Mutations in a minibinder against a SUKH-3 immunity protein

The target is the SUKH-3 immunity protein of a toxin-antitoxin system.

Target sequence: MSSANGNRGASSPGAGQHGGVADLLWDDVKCFFDPDLMGPLPDVRVPDASAGDWQEVLDLVAERDWQCQYSEDETPLPVPRAEAVLSRSADAGYPSLRVWPTADVLAIFRFYADDEIDFDVDLRELQGQGQLDVFCGFLREIGRRLGKPVLMDPQGRCGHPVLGFDVGADRVVLLAEPGQVTAGDG

Starting binder sequence: RRRRDRDDDREERRERREALKEAYAIAMELLRELRRMSKVGDSPEIKEMIQEVRQRLREIHKEFFR

Predicted complex (target, then binder):
Amino acid sequence: MSSANGNRGASSPGAGQHGGVADLLWDDVKCFFDPDLMGPLPDVRVPDASAGDWQEVLDLVAERDWQCQYSEDETPLPVPRAEAVLSRSADAGYPSLRVWPTADVLAIFRFYADDEIDFDVDLRELQGQGQLDVFCGFLREIGRRLGKPVLMDPQGRCGHPVLGFDVGADRVVLLAEPGQVTAGDG
Amino acid sequence: RRRRDRDDDREERRERREALKEAYAIAMELLRELRRMSKVGDSPEIKEMIQEVRQRLREIHKEFFR
């Protein structure tokens, strides 16, 4: 099925396989997408980020015309400049940016600090090769834009990434052994 | 009995939502203070605390939207 890139003025990251080669094969990696092993809502992080990097991500979302919704305390508002949202008073309410790279996949960014970009995803949406390709494409788009790794941790296990976009390889790679996920829950 | 259970559930959700907003504000202020401290001096303990607070915020928000 052809991607609708350019015909509708929007690009789908999942359809962005380069030369028809997937970053990862579902059968090789499906344990890392099992909600019972990983927690259903793992975090994805860009370490050593900056407010400029945050702004690049907001610009990328707009450039790709991905559906998104910015909210403060769940009240929808226009997407702000990154430095504006990152400098808000703690009492001003919590900001969130929901991004749908495709209609079936949601990433939620919460702007906790300028030095790390993070979002969570729902593994229940990320089942099978097709959805894996969407997810890997999303990580790749961000990582290419920033020139930085984009790393997924099991839910609640910050700093223990199991996969991520590797700048040098220009693709998403495994960072843990499949058996490690089962043993490494604790 | 059923009406009482429904009213209790609604009140519990409101109270939890208010508590989560209060927890967010406290945790964000703590995170900002810890980050200020880390800029003055390089401390592995402060870096670890930053990570723990950030992780707690993530889990609170995930539960809030469940």

All structures, gains, losses and neutral effects described here are computational estimates rather than measurements.

1. E29T leaves predicted binding essentially unchanged. Glutamate and threonine at this position in the binder's first helix both only graze target A90, so there appears to be little to gain or lose. The starting design remains the current lead.

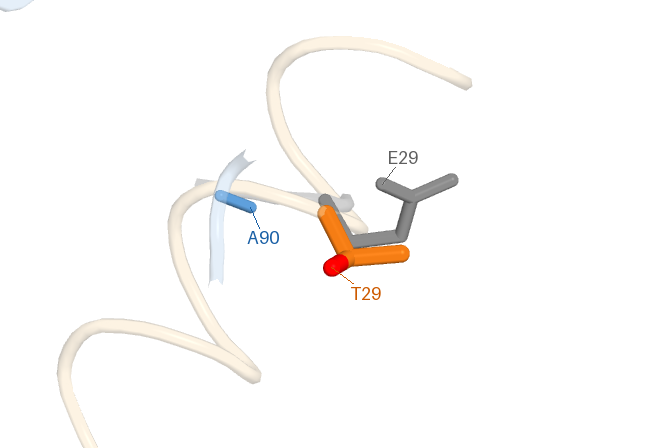
E29T beside target A90, with the old side chain in gray, the new one in orange and the target in blue. The close-ups each come from a single predicted structure, whose polar contacts are dashed; only those that persist from model to model count as bonds in the text.

2. With R58K and K62Q, both in the second helix, the design is expected to be a weaker binder. R58 forms salt bridges with target E116 and D118. K58 abandons these and takes over the contacts of K62 with target L41, D43 and D120, while neutral Q62 only rests against L41. One positive charge now serves an acidic patch that had two, which probably explains the loss.

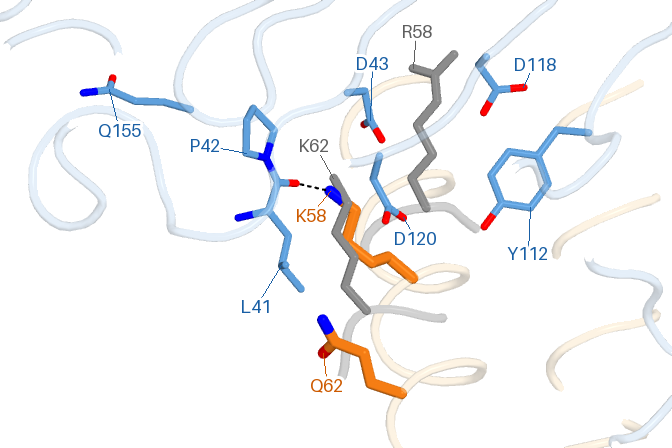
R58K and K62Q among target L41, D43, Y112, D118 and D120.

3. L57M and F65L, in the second helix, together make little difference to predicted binding. M57 still lies against target Y112, although the backbone hydrogen bond to it disappears. L65 gives up the phenylalanine's packing against target E74 and Y94 and only brushes R98 and R110. The contacts do not explain why these losses are tolerated, and neither mutation is kept.

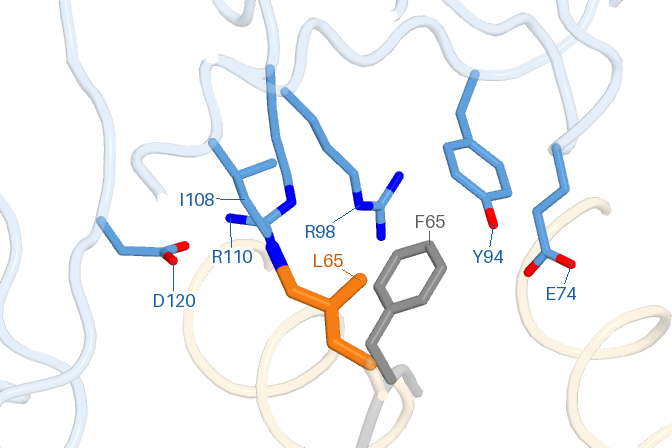
F65L with target E74, Y94, R98 and R110.

4. R32K with L57A gives a predicted loss. In the first helix, R32 hydrogen-bonds to the backbone of target R88 and lies against A90, whereas K32 finds no stable partner. A57 scarcely reaches target Y112, which leucine covers. The reduced nonpolar contact with this ring is a plausible cause, though the pair does not separate the two effects.

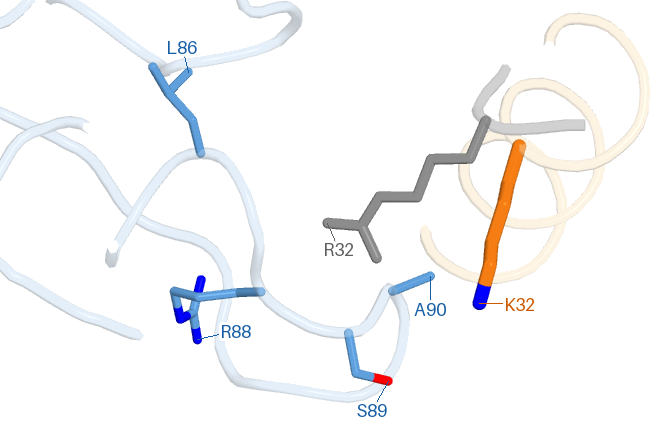
R32K beside target L86, R88, S89 and A90.

5. R17K with F65L gives a predicted gain. In the first helix, the salt bridge from R17 to target E74 dwindles to a marginal contact with lysine. L65 stays against target Y94 but leaves E74. These thinner contacts do not account for the gain, and neither mutation can be credited alone. The design becomes the current lead, and both mutations are carried forward.

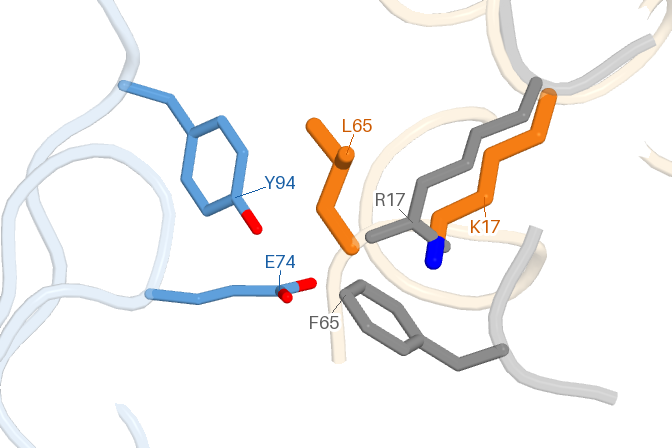
F65L and R17K near target E74 and Y94, with the old binder laid onto the new pose.

6. F64L, near the end of the second helix, improves the modelled interface. F64 has no lasting contact with the target, but L64 settles against target Y94. Nearby, binder L65 gains contact with target I108 and binder K62 adds a salt bridge to target D120, although binder R66 loses a backbone hydrogen bond to target R98. The smaller, more flexible leucine may let this end of the helix sit more snugly. F64L joins R17K and F65L in the current lead.

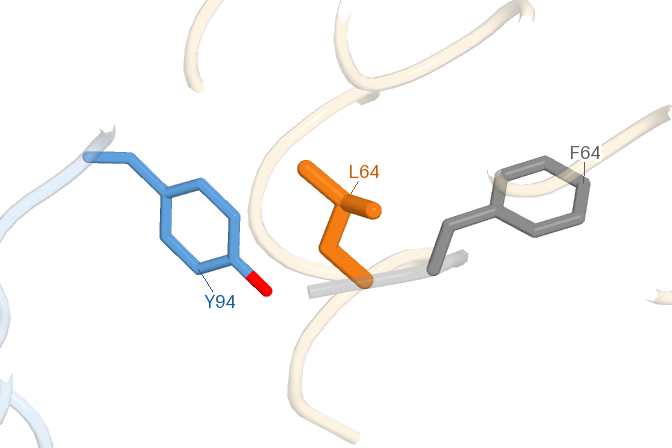
F64L beside target Y94.

7. Y24A and E29I, both in the first helix, sharply reduce predicted binding. Y24 lies against both target Y94 and Y112, and alanine reaches neither. Binder K21 also loses contact with target Y94, while I29 rests on target A90. Since position 29 tolerates threonine in design 1, removal of the aromatic ring is the likelier cause, though isoleucine may contribute.

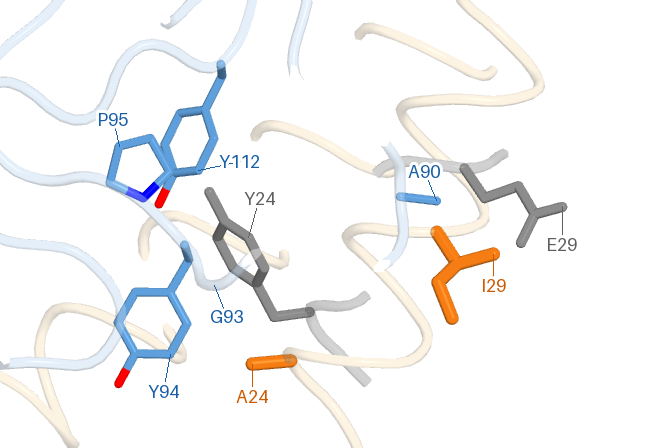
Y24A and E29I with target A90, Y94 and Y112.

8. R66H, at the binder's C terminus, is predicted to be neutral. Arginine forms a salt bridge with target D120, hydrogen-bonds to the backbones of L106 and D120, and touches L41, L106 and I108. Histidine keeps the packing against L41 and I108 and hydrogen-bonds to D120, which appears sufficient. The mutation is not adopted.

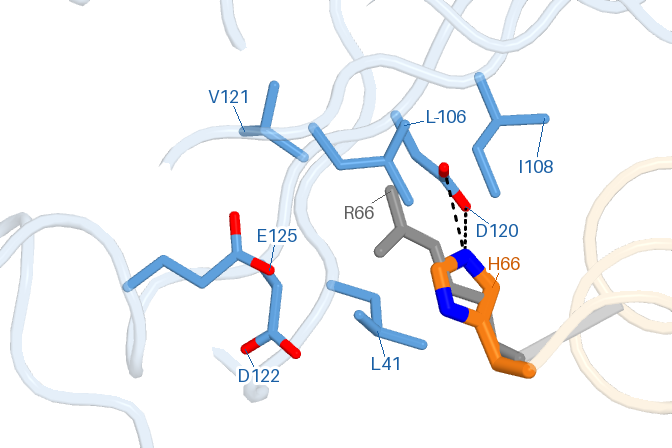
R66H among target L41, L106, I108 and D120.

9. Predicted binding is about the same with R32V, and the current lead stands. Valine loses both the hydrogen bond to the backbone of target R88 and the contact with A90, suggesting that this loop contributes little through position 32. By inference, L57A is the more likely source of the loss in design 4.

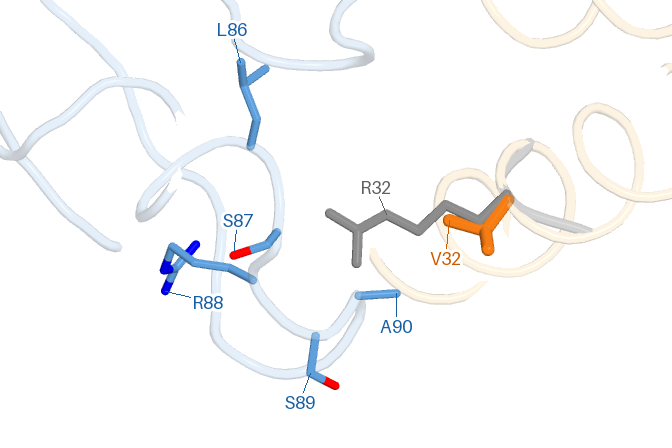
R32V beside the target segment from L86 to A90.

10. The design carrying Y24W and L57F is expected to be a much weaker binder. W24 still meets target Y94 and Y112, but F57 only skims Y112 and lacks the backbone hydrogen bond made by leucine. Binder M28 and L31 also lose their hold on that tyrosine. The larger rings may crowd the cluster around it and displace their neighbours, with either or both responsible.

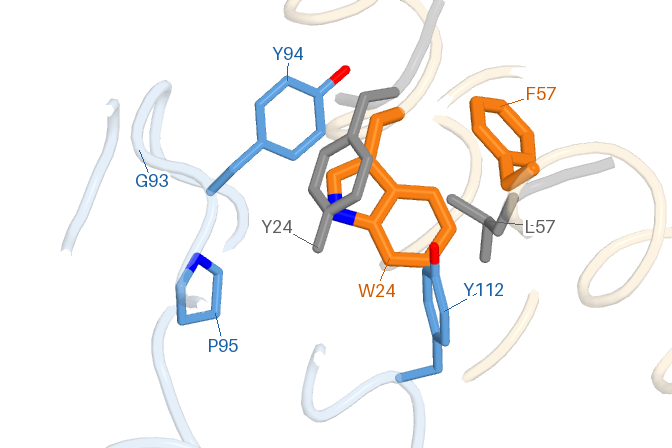
Y24W and L57F with target G93, Y94, P95 and Y112.

11. With R58K and L65F, the modelled interface deteriorates markedly. K58 keeps a salt bridge to target E116 but not to D118, and binder K62 loses its bridge to target D120. F65 retains target E74 and Y94 and adds a backbone hydrogen bond to R98, but leaves I108. Both designs containing R58K are predicted losses, consistent with arginine's broad charged group spanning two carboxylates better than lysine can. Neither isolates that mutation, however.

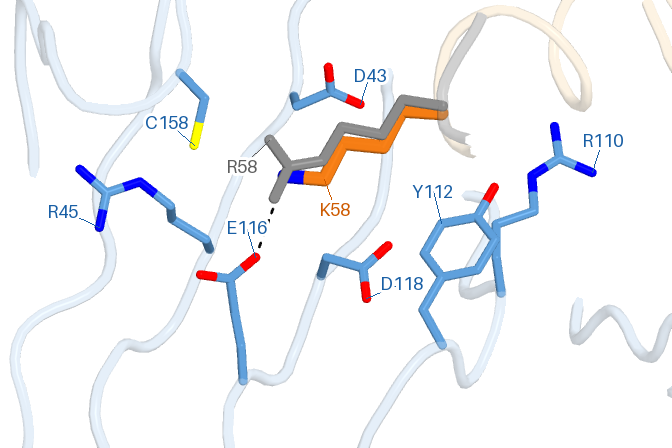
R58K among target D43, R110, Y112, E116 and D118.

12. R35H, in the first helix, has no appreciable effect on predicted binding and is not kept. Histidine preserves the contact with target A113 but drops the salt bridges to D114 and D115. Such bridges may add little where water competes for the charges on a loop.

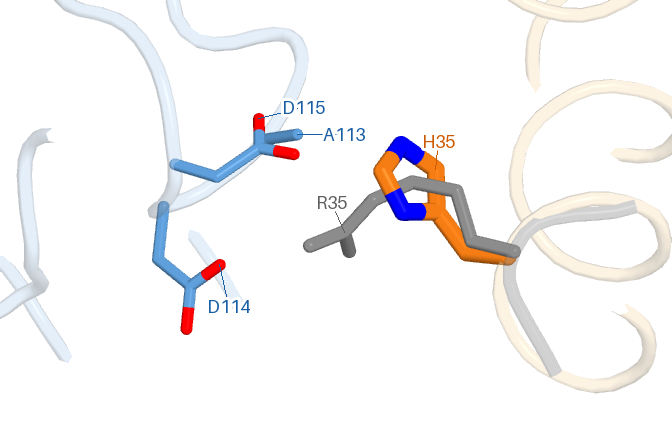
R35H beside target A113, D114 and D115.

13. R54N and L65Y, in the second helix, produce a large predicted loss. R54 pairs with target D115 and E116, whereas the short, neutral asparagine only grazes Y112. Y65 keeps target E74 and gains a backbone hydrogen bond to R98, but loses the leucine's packing against Y94 and I108. Lost charge pairing and lost nonpolar contact could both contribute.

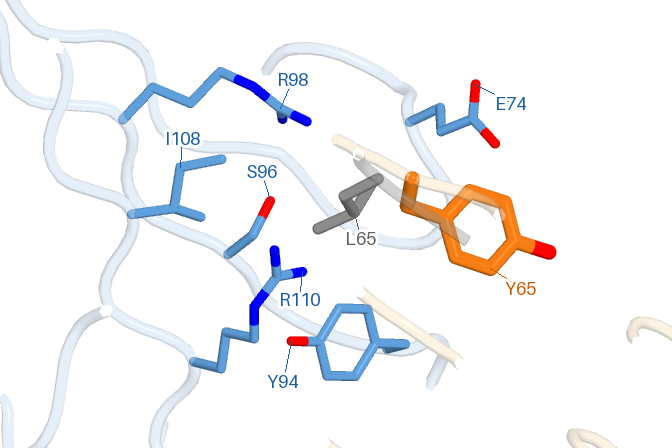
L65Y with target E74, Y94, R98 and I108.

14. Combining R32P with L65Y greatly reduces predicted binding. P32 loses the contacts with target R88 and A90, but so does valine at no evident cost, so any added penalty from proline probably reflects distortion of the first helix. Y65 makes only glancing contact with target R98 and R110, and binder L64 comes away from target Y94. Together with design 13, this suggests that a bulky, polar ring fits poorly at position 65.

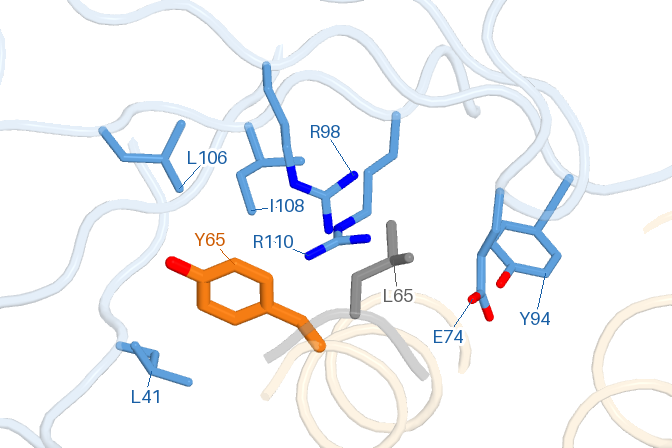
L65Y among target E74, Y94, R98, I108 and R110.

15. H61Q, in the second helix, leaves predicted binding at about the same level. Glutamine keeps the histidine's contact with target R110, adds packing against Y112, and hydrogen-bonds to Y112 and the backbone of P95. The new bonds may only repay the cost of taking polar groups out of water. The mutation is not adopted.

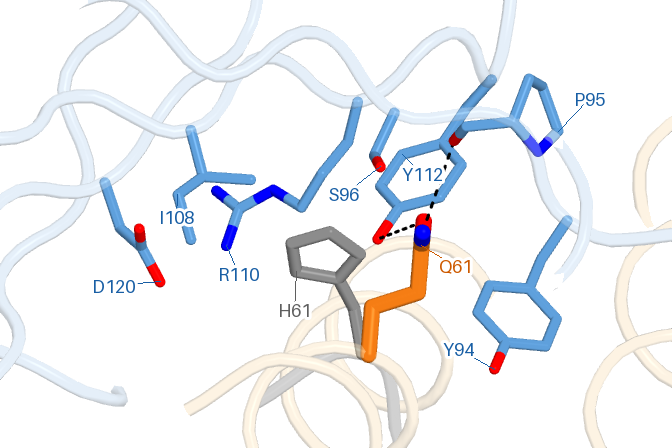
H61Q with target P95, R110 and Y112.

The best design overall is design 6, which carries R17K, F64L and F65L. It is expected to be a much stronger binder than the starting design, and its interface is predicted with confidence.

Final binder sequence: RRRRDRDDDREERRERKEALKEAYAIAMELLRELRRMSKVGDSPEIKEMIQEVRQRLREIHKELLR

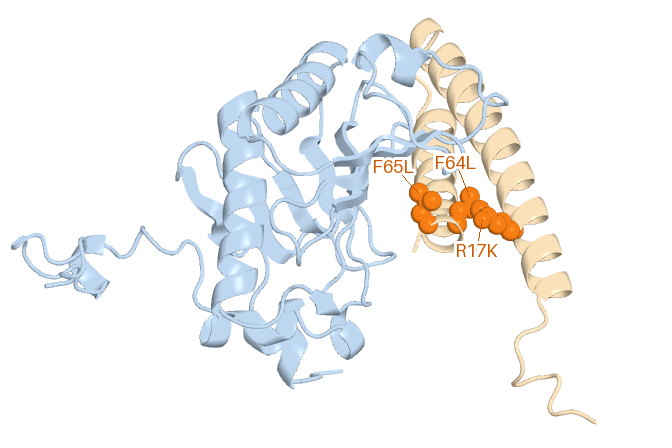
The final complex, with the target in pale blue, the binder in pale orange and the side chains of K17, L64 and L65 as orange spheres.

The predictions favor a binder that covers target Y94 and Y112 with closely fitted, largely nonpolar side chains. Binder Y24 spans both rings, while M28, L31 and L57 surround target Y112. Position 57 appears to need a medium-sized side chain, leucine or perhaps methionine. Leucine is favored at binder positions 64 and 65, against target Y94 and I108, although only the gain at 64 is isolated. Facing the target's acidic residues, the predictions favor keeping binder R54 for D115 and E116, R58 for E116 and D118, and K62 for D43 and D120.

Binder positions 29, 32, 35, 61 and 66 each tolerate a substitution without predicted benefit, and the separate value of K17 is unresolved. The changes to avoid, all inferred from paired mutations, are alanine or a larger ring at 24 or 57, an aromatic residue at 65, neutral side chains at 54 or 62, lysine at 58, and proline within the first helix at 32.